The target is a DUF86 domain-containing protein from Bacteroidales, and the sequence used here may be a single domain of it. The site is a largely helical surface with an adjoining loop, and the binder is a nanobody. All structures and binding outcomes described here come from computation, and none has been measured in an experiment.

Target sequence: MKDDRPYIDHILQAITKIRKYTENLTREEFENDELIQDAVIRNIEIIGEATKNLSKEFRKIHSNVPWRAMSGMRDKLIHDYVGIDFDVVWETIKEDMPILEDALKDL

Starting nanobody sequence: QVQLVESGGGLVQAGGSLTLSCVASGRNFRLYNMGWFRQAPGKEREFVAAIRGGSGRTNYADSVKGRFTISRDDAKNTVYLQMNSLKPEETAVYYCAATLILSHRFTPDTVDYWGQGTQVTVSS

Predicted starting complex, target first:
Amino acid sequence: MKDDRPYIDHILQAITKIRKYTENLTREEFENDELIQDAVIRNIEIIGEATKNLSKEFRKIHSNVPWRAMSGMRDKLIHDYVGIDFDVVWETIKEDMPILEDALKDL
Amino acid sequence: QVQLVESGGGLVQAGGSLTLSCVASGRNFRLYNMGWFRQAPGKEREFVAAIRGGSGRTNYADSVKGRFTISRDDAKNTVYLQMNSLKPEETAVYYCAATLILSHRFTPDTVDYWGQGTQVTVSS
């Protein structure tokens, strides 16, 4: 139980950073700012890795959280050969992450 | 585990209106994108409408745009489909569907939970 808390904190910190980095950008500005893109990608990776470290018991108890999608987020959203799927990444940042953050704070 | 229970189906004359409701069990209804599919006899299940958790942004099949309105009430864990100007070809079983956020497609393959369906019959 207590061992899962640091990973939840890391996920929350990563979401907070992503939201802060993008809060004053338009989608077009995000698409043209490779430095912000790299910072967002790094934090998406942190979310994925921290999620993988959560115990199976903790994830089972909180099964309404999309743990599997969180752990696979980087691979789904960013492709080494194709690049960033900006429609999906922007949608994730602006629509999904605020809800995810709120849900994780209640854990 | 989320259970979805549809209601509001029935028989209506062409040009008429119906409101479908779908109540979801479970916590954090906001974590789910909600929507409706329909299946006419002998046909594949087809997308009708979806509404995202959080933003409430909506998407509609071209065939229903301007006539159907999807909405959600997160306090009641309920999604609604207002169907106006109904046509006989819209006779089908209507299924409530839910997918967790971070899923960016609302297709039969990506749906996490299905309701049992409610029959809508539009008579000529």

Residues are numbered sequentially along each chain, without an antibody numbering scheme. On the target, the loop from Ser63 to Pro66 lies beside a nonpolar patch that includes Ala69, Met70, Ile99, Leu100 and Ala103, bordered by the acidic Glu91, Glu95 and Asp96. In the starting model, the nanobody's Leu31 in CDR1 and Leu100, Ile101 and Leu102 in CDR3 cover the nonpolar surface, while Arg52 and Arg57 in CDR2 face the acids. Every substitution is made in the nanobody, and each round is compared with the parent sequence, the best design up to that point.

Round 1 changes Arg27 to Ile and Ile101 to His, and the pair is predicted to be strongly deleterious. In the parent, Arg27 of CDR1 hydrogen bonds to the backbone of the target's Ile61, and Ile101 of CDR3 rests against Asp96, Ile99 and Leu100. The variant cannot be placed reliably on the target. Isoleucine has no side-chain donor for that bond, and histidine brings a polar ring to a mostly nonpolar spot, so either could be responsible.

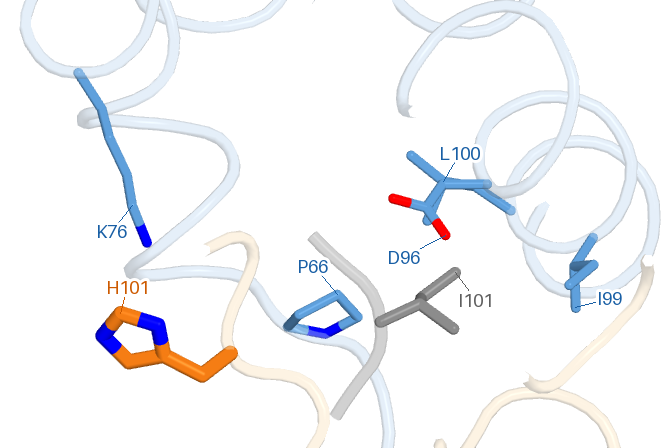
Ile101 to His, laid onto the parent's pose near Asp96, Ile99 and Leu100, with the old side chain in gray, the new one in orange and target residues in blue. Each close-up shows one of several predicted models, with close polar atoms joined by dashes; a bond that most other predictions lack is treated as absent in the text.

Round 2 combines Tyr32 to Ile with Leu102 to Tyr, and predicted binding is far weaker. Tyr32 of CDR1 only grazes the target's Asn64, whereas Leu102 sits among Pro66, Ala69, Met70 and Asp96 and hydrogen bonds to Asp96 through its backbone. No dependable binding mode emerges. A rigid phenol ring may fit poorly in the leucine's place, though the loss of Tyr32 could also contribute.

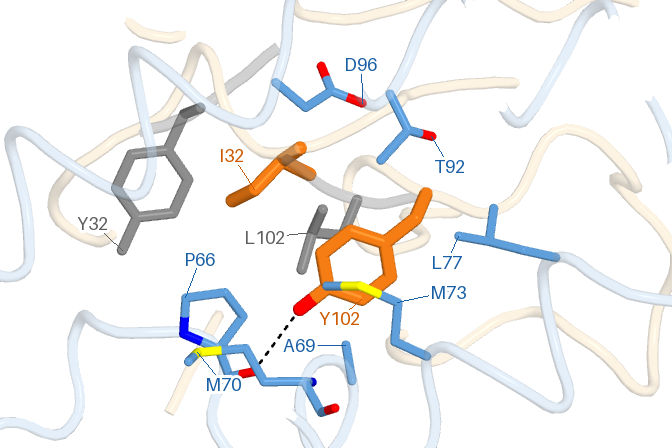
Leu102 to Tyr and Tyr32 to Ile, with target residues including Pro66, Ala69, Met70 and Asp96.

In round 3, Leu102 to Ile is made alone, and the predicted effect is negative. Isoleucine keeps the backbone bond to the target's Asp96 and the contact with Ala69, and it reaches Met73, but it no longer packs against Pro66, Met70 or Asp96. Its neighbor Ile101 also loses the target's Leu100, and small gains at the nanobody's Arg30 and Ser55 do not compensate. The two isomers are similarly hydrophobic, so shape, particularly branching next to the backbone, is the likely problem.

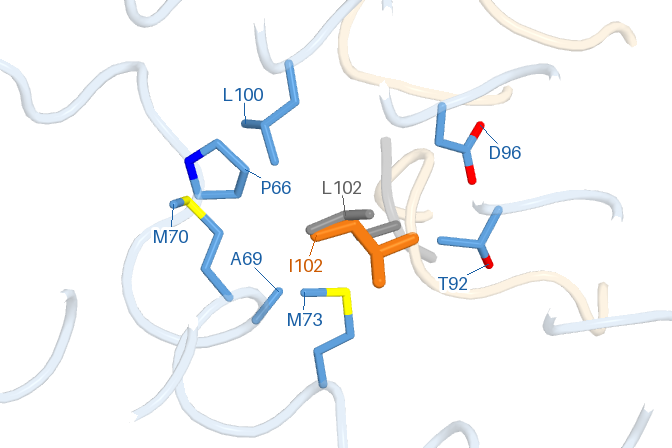
Leu102 to Ile, shown with the target's Pro66, Ala69, Met70, Met73 and Asp96.

Round 4 introduces Arg30 to Pro and Ser103 to Phe, and the variant is predicted to bind much more weakly. Arg30 of CDR1 forms a salt bridge with the target's Asp102, while proline only brushes Ile99. In CDR3, Phe103 reaches the target's Ala69 and Lys76, where serine had no persistent contact. The added packing is evidently not enough; proline may distort CDR1, or the new ring may carry a cost of its own.

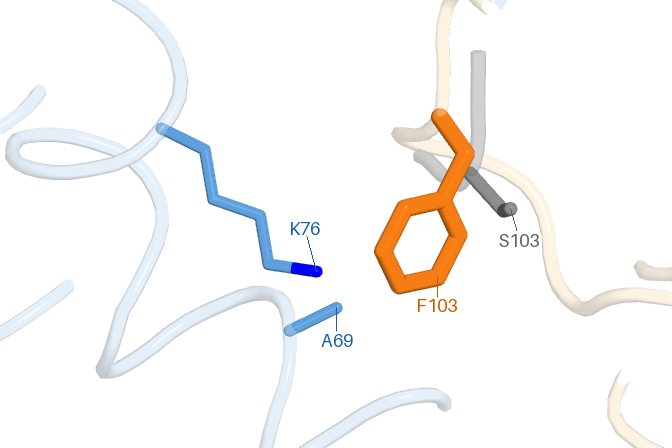
Ser103 to Phe beside the target's Ala69 and Lys76.

Round 5 pairs Arg30 to Tyr with Arg57 to Ser, which is predicted to be deleterious. Tyr30 trades the salt bridge with the target's Asp102 for packing against Ile99. Ser57 replaces salt bridges to Glu91 and Glu95 with a hydrogen bond to Glu95, which the nanobody's Ser55 now also engages. Removing both positive charges may suit this acidic surface less well, but the cost cannot be assigned to a particular bridge.

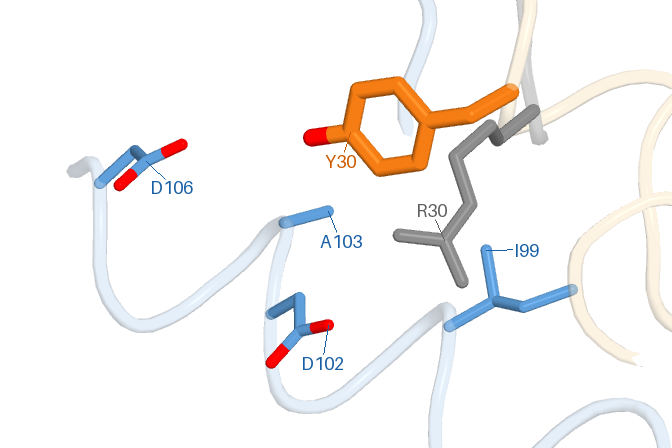
Arg30 to Tyr near the target's Ile99, Asp102, Ala103 and Asp106.

Round 6 tests Gly54 to Ser, which is predicted to be neutral. This CDR2 glycine makes only glancing contact with the target's Ile99. Serine packs against Glu95 and Ile99 and hydrogen bonds to the Glu95 backbone, and neighboring Ser55 gains a bond to Glu95 too. There is room for a small polar side chain, but its bonds may merely replace ones made with water. The parent keeps its glycine.

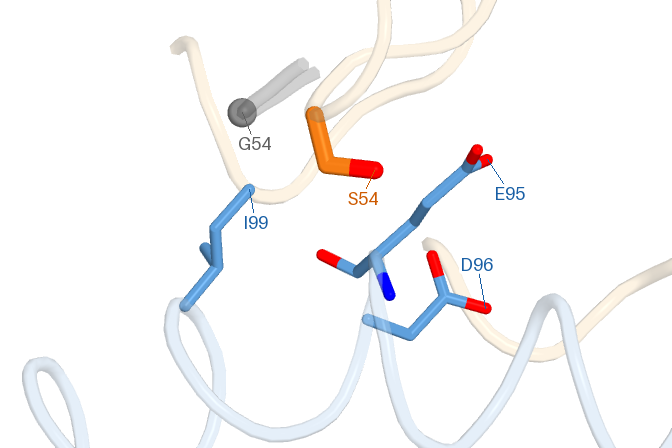
Gly54 to Ser with the target's Glu95, Asp96 and Ile99.

In round 7, Leu31 to Lys and Arg52 to Lys together have a large negative predicted effect. In the parent, Leu31 lies against the target's Asn64, Ile99 and Ala103, and Arg52 forms salt bridges with Glu91, Glu95 and Asp96. The variant's position on the target is uncertain. Lysine preserves the charge at 52 but introduces one against nonpolar surface at 31, making the latter the more likely culprit on chemical grounds.

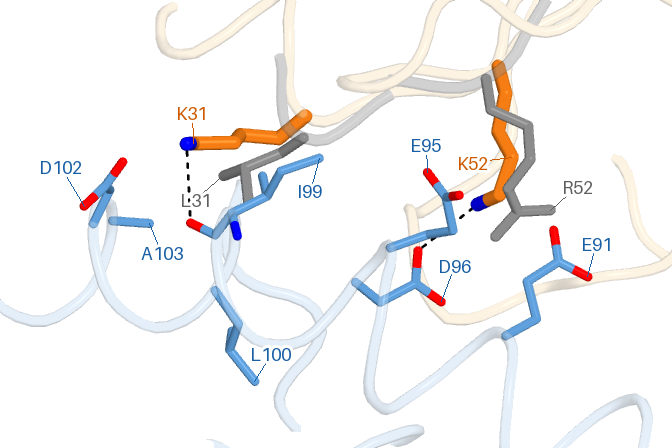
Arg52 to Lys and Leu31 to Lys, with target residues including Glu91, Glu95, Asp96, Ile99 and Ala103.

Round 8 changes Tyr32 to Ala and Ile101 to Lys; predicted binding is much weaker. Alanine removes the ring that skims the target's Asn64, and lysine replaces a hydrophobic side chain lying against Asp96, Ile99 and Leu100. No reliable complex is modelled. Although Asp96 offers an opposite charge, Ile99 and Leu100 probably favor a nonpolar partner. That reading agrees with round 1, though neither round isolates position 101.

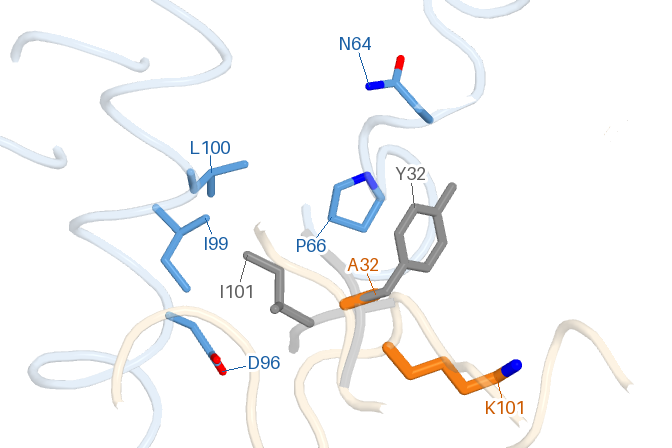
Ile101 to Lys and Tyr32 to Ala, laid onto the parent's pose, with the target's Asn64, Pro66, Asp96, Ile99 and Leu100.

Round 9 makes Arg30 to Phe and Arg57 to Pro, a combination predicted to be severely deleterious. Neither new residue can form the parent's salt bridges, to the target's Asp102 from position 30 and to Glu91 and Glu95 from 57, and the variant settles into no trustworthy pose. The same charges were removed at a smaller cost in round 5, so something further, perhaps proline's restriction of the CDR2 backbone, seems to be involved.

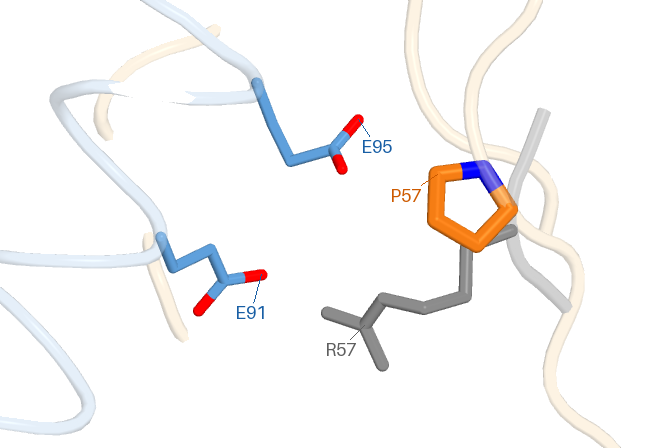
Arg57 to Pro next to the target's Glu91 and Glu95.

Round 10 combines Arg52 to Lys with Leu100 to Pro, and the predicted effect is positive. Lys52 retains salt bridges to the target's Glu91 and Asp96 but not Glu95. Pro100 keeps the leucine's contact with Pro66 and adds Ala69, and its ring may steady CDR3. Elsewhere, the nanobody's Gln1 gains a backbone hydrogen bond to Ser63, Arg30 meets Ile99, and Leu31 shifts from Asn64 to Pro66, while Ile101 and Leu102 give up some packing. Neither substitution can take sole credit, but the tolerance of Lys52 points further toward Lys31 as the trouble in round 7. Both are carried into the new parent sequence.

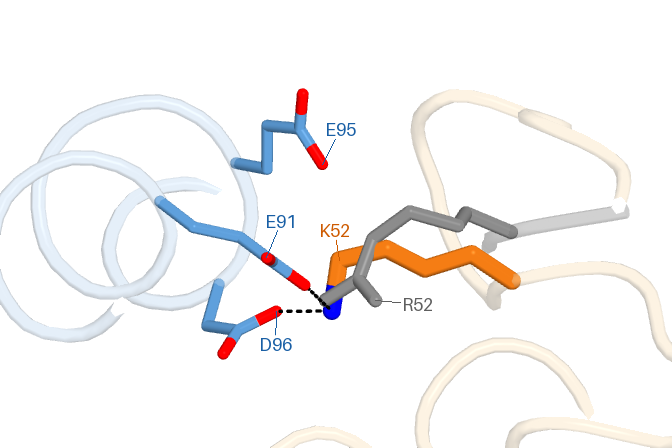
Arg52 to Lys among the target's Glu91, Glu95 and Asp96.

With Lys52 to Tyr and Arg57 to Tyr, round 11 is predicted to bind far more weakly. The parent's two basic residues pair with the target's Glu91, Glu95 and Asp96, whereas neither tyrosine holds a lasting contact. A new backbone hydrogen bond from the nanobody's Ser55 to Glu95 does not make up the loss. The acidic cluster appears to need some positive charge opposite it, although the bulk of the rings could matter too.

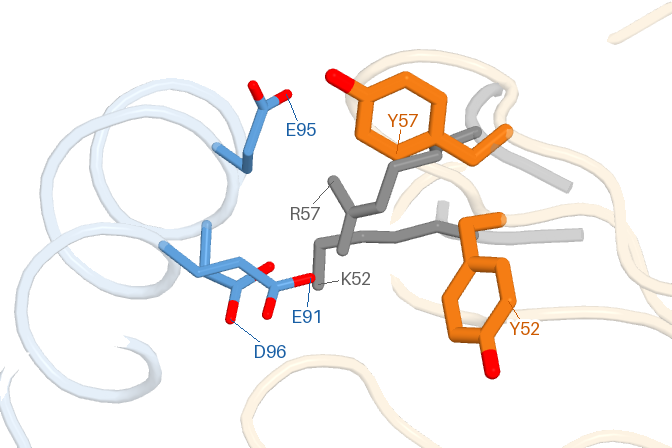
Lys52 to Tyr and Arg57 to Tyr with the target's Glu91, Glu95 and Asp96.

Round 12 changes only Leu102 to Lys, and the predicted effect is strongly negative. The parent's leucine nestles against the target's Ala69, Met70 and Asp96, and with lysine the complex can no longer be modelled with confidence. Burying a charge in this largely nonpolar hollow probably costs more than the nearby aspartate can repay.

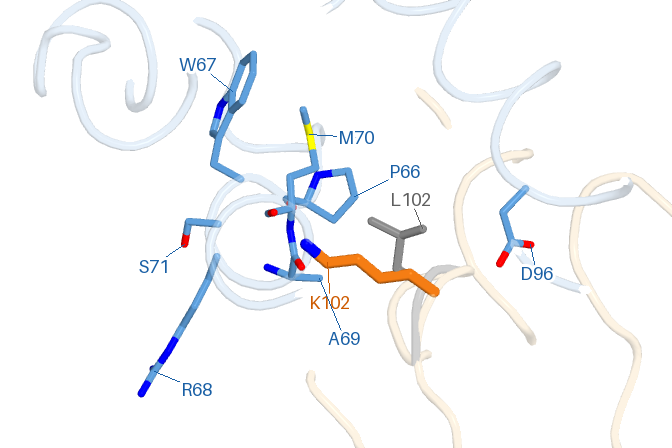
Leu102 to Lys, laid onto the parent's pose, with target residues including Pro66, Ala69, Met70 and Asp96.

Round 13 introduces Leu31 to Tyr and Leu102 to Phe, and predicted binding falls sharply. Tyr31 keeps the target's Pro66, Ile99 and Ala103 but loses Val65. Phe102 keeps the leucine's partners and extends to Met73, Thr92 and Leu100. However, although the nanobody's Asn28 now meets Asn64, its backbone hydrogen bonds from Gln1 to Ser63 and from Arg27 to Asn64 disappear, as does Arg30's contact with Ile99. One or both rings may push the nanobody out of register, so wider local packing need not mean a better fit.

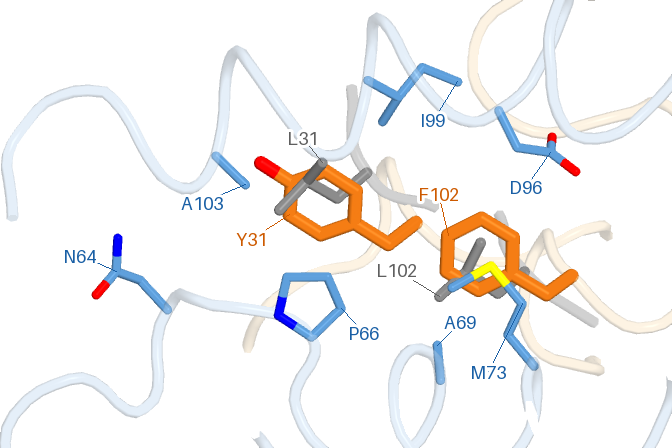
Leu102 to Phe and Leu31 to Tyr, with target residues including Asn64, Pro66, Ala69, Met73 and Ile99.

Round 14 joins Gly54 to Ser with Leu102 to Met, and the pair is predicted to be beneficial. Where glycine only skimmed the target's Ile99, Ser54 lies against Glu95 and hydrogen bonds to Asp96, while Lys52 loses its bridge to Asp96 and some packing. Met102 touches Pro66 and Ala69, leaving Met70 and Asp96. The nanobody's Val2, Leu31 and Tyr32 gain contacts with the target's Asn64, Leu100 and Pro66, respectively. A flexible, unbranched methionine may let the whole interface settle more closely. Ser54 was neutral in round 6, but in a different parent, so the credit remains shared. Both substitutions enter the parent sequence.

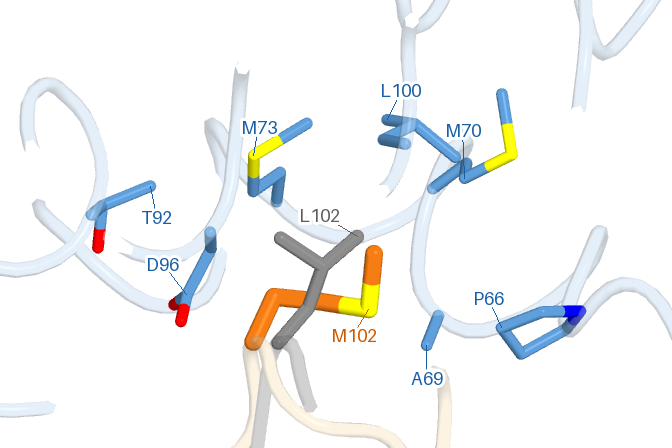
Leu102 to Met, with target residues including Pro66, Ala69, Met70, Asp96 and Leu100.

In round 15, the single substitution Asn28 to His makes predicted binding stronger. The CDR1 asparagine hovers at the edge of contact with the target's Asn64, Val65 and Ala103, and histidine packs against all of them. Its larger, flat ring plausibly fills a gap while remaining polar enough for the rim of the interface. His28 is carried forward.

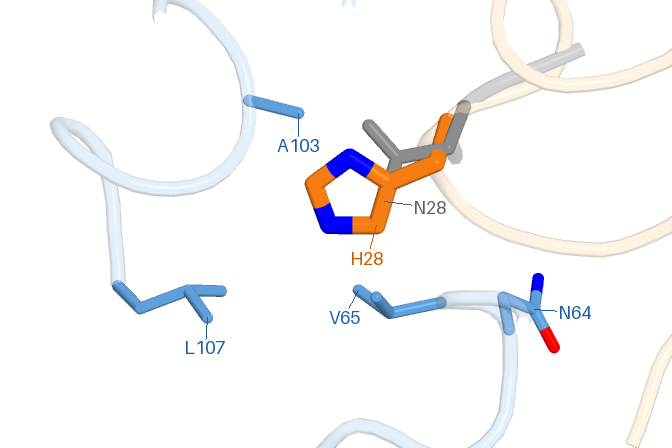
Asn28 to His beside the target's Asn64, Val65, Ala103 and Leu107.

Round 16 changes Tyr32 to His and Tyr113 to Thr, with a large predicted loss of binding. In this parent, Tyr32 hydrogen bonds to the backbone of the target's Asn64 and packs against Asn64 and Pro66; the shorter histidine scarcely reaches Asn64. Thr113 in CDR3 loses only a faint contact with Ser63. The nanobody's Val2, Ser25 and His28 also let go of Asn64, even as Met102 gains Met70, Met73 and Asp96. Tyr32 probably helps secure the grip on the target loop, though a supporting role for Tyr113 cannot be excluded.

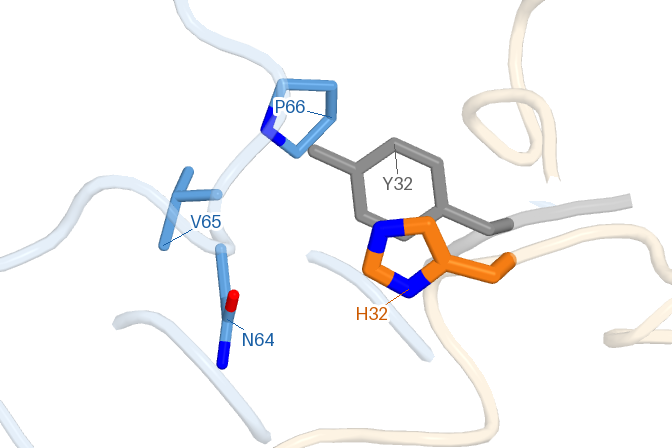
Tyr32 to His with the target's Asn64, Val65 and Pro66.

Round 17 tests Arg57 to Lys, and predicted binding is essentially unchanged. Arginine forms salt bridges with the target's Glu91 and Glu95, while lysine makes no persistent contact. Those particular bridges therefore seem dispensable, at least while a positive charge stays nearby. The parent retains Arg57.

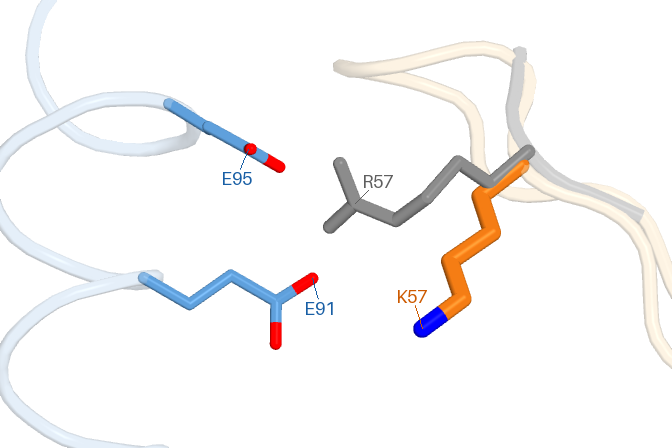
Arg57 to Lys near the target's Glu91 and Glu95.

Round 18 makes Asp112 to Ser, which is predicted to be neutral. This CDR3 aspartate only just reaches the target's Arg68, and serine has no stable contact at all. Despite the opposite charges, the pairing is apparently too peripheral to matter, and Asp112 stays.

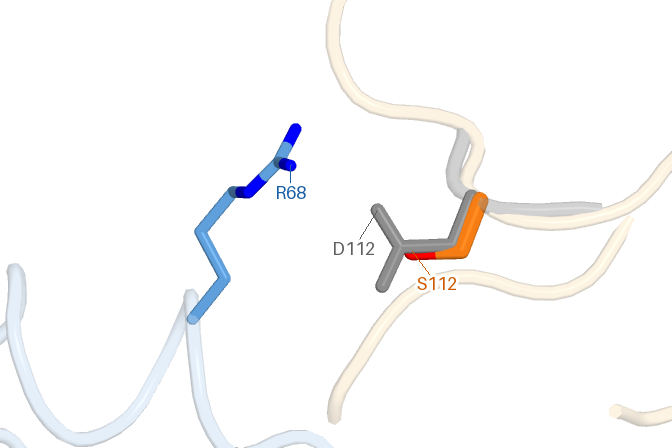
Asp112 to Ser near the target's Arg68.

The best design overall is the parent sequence established in round 15, carrying Asn28 to His, Arg52 to Lys, Gly54 to Ser, Leu100 to Pro and Leu102 to Met. It is predicted to bind far more tightly than the starting nanobody, with a confidently modelled interface.

Final nanobody sequence: QVQLVESGGGLVQAGGSLTLSCVASGRHFRLYNMGWFRQAPGKEREFVAAIKGSSGRTNYADSVKGRFTISRDDAKNTVYLQMNSLKPEETAVYYCAATPIMSHRFTPDTVDYWGQGTQVTVSS

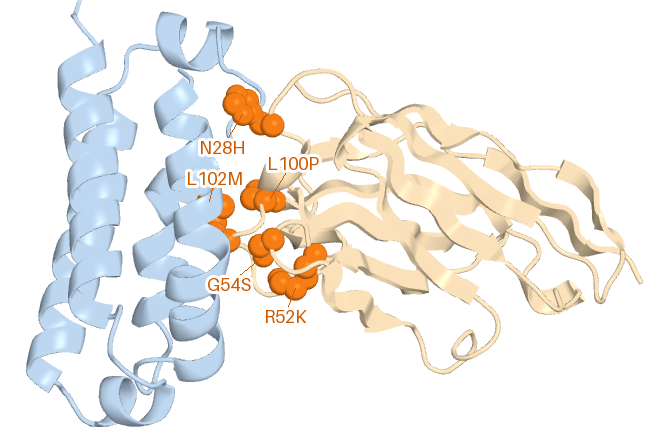
The whole final complex, with the target in pale blue, the nanobody in pale orange and the side chains that differ from the start as orange spheres.

For this target, the predictions favor a close hold on the loop around Asn64, supplied by backbone hydrogen bonds from the nanobody's Gln1, Val2, Ser25 and Arg27 and by the rings of His28 and Tyr32. Over the nonpolar patch formed by the target's Pro66, Ala69, Ile99, Leu100 and Ala103, they favor modestly sized hydrophobic residues: Leu31, Pro100, Ile101 and methionine or leucine at 102. Opposite the acidic Glu91, Glu95 and Asp96, they favor a basic residue at 52, accommodate a small hydrogen-bonding serine at 54, and accept either arginine or lysine at 57.

The predictions disfavor lysine or isoleucine at nanobody position 102, each tested alone. On the weaker evidence of paired substitutions, they also argue against charged or aromatic side chains at 31 and 101, aromatic rings at 102, replacing Tyr32, proline at 30 or 57, and stripping the positive charge from CDR2. Above all, they favor side chains that fit the nonpolar patch while preserving the hold on the loop, since extra packing in CDR3 does not appear to compensate when that hold is lost.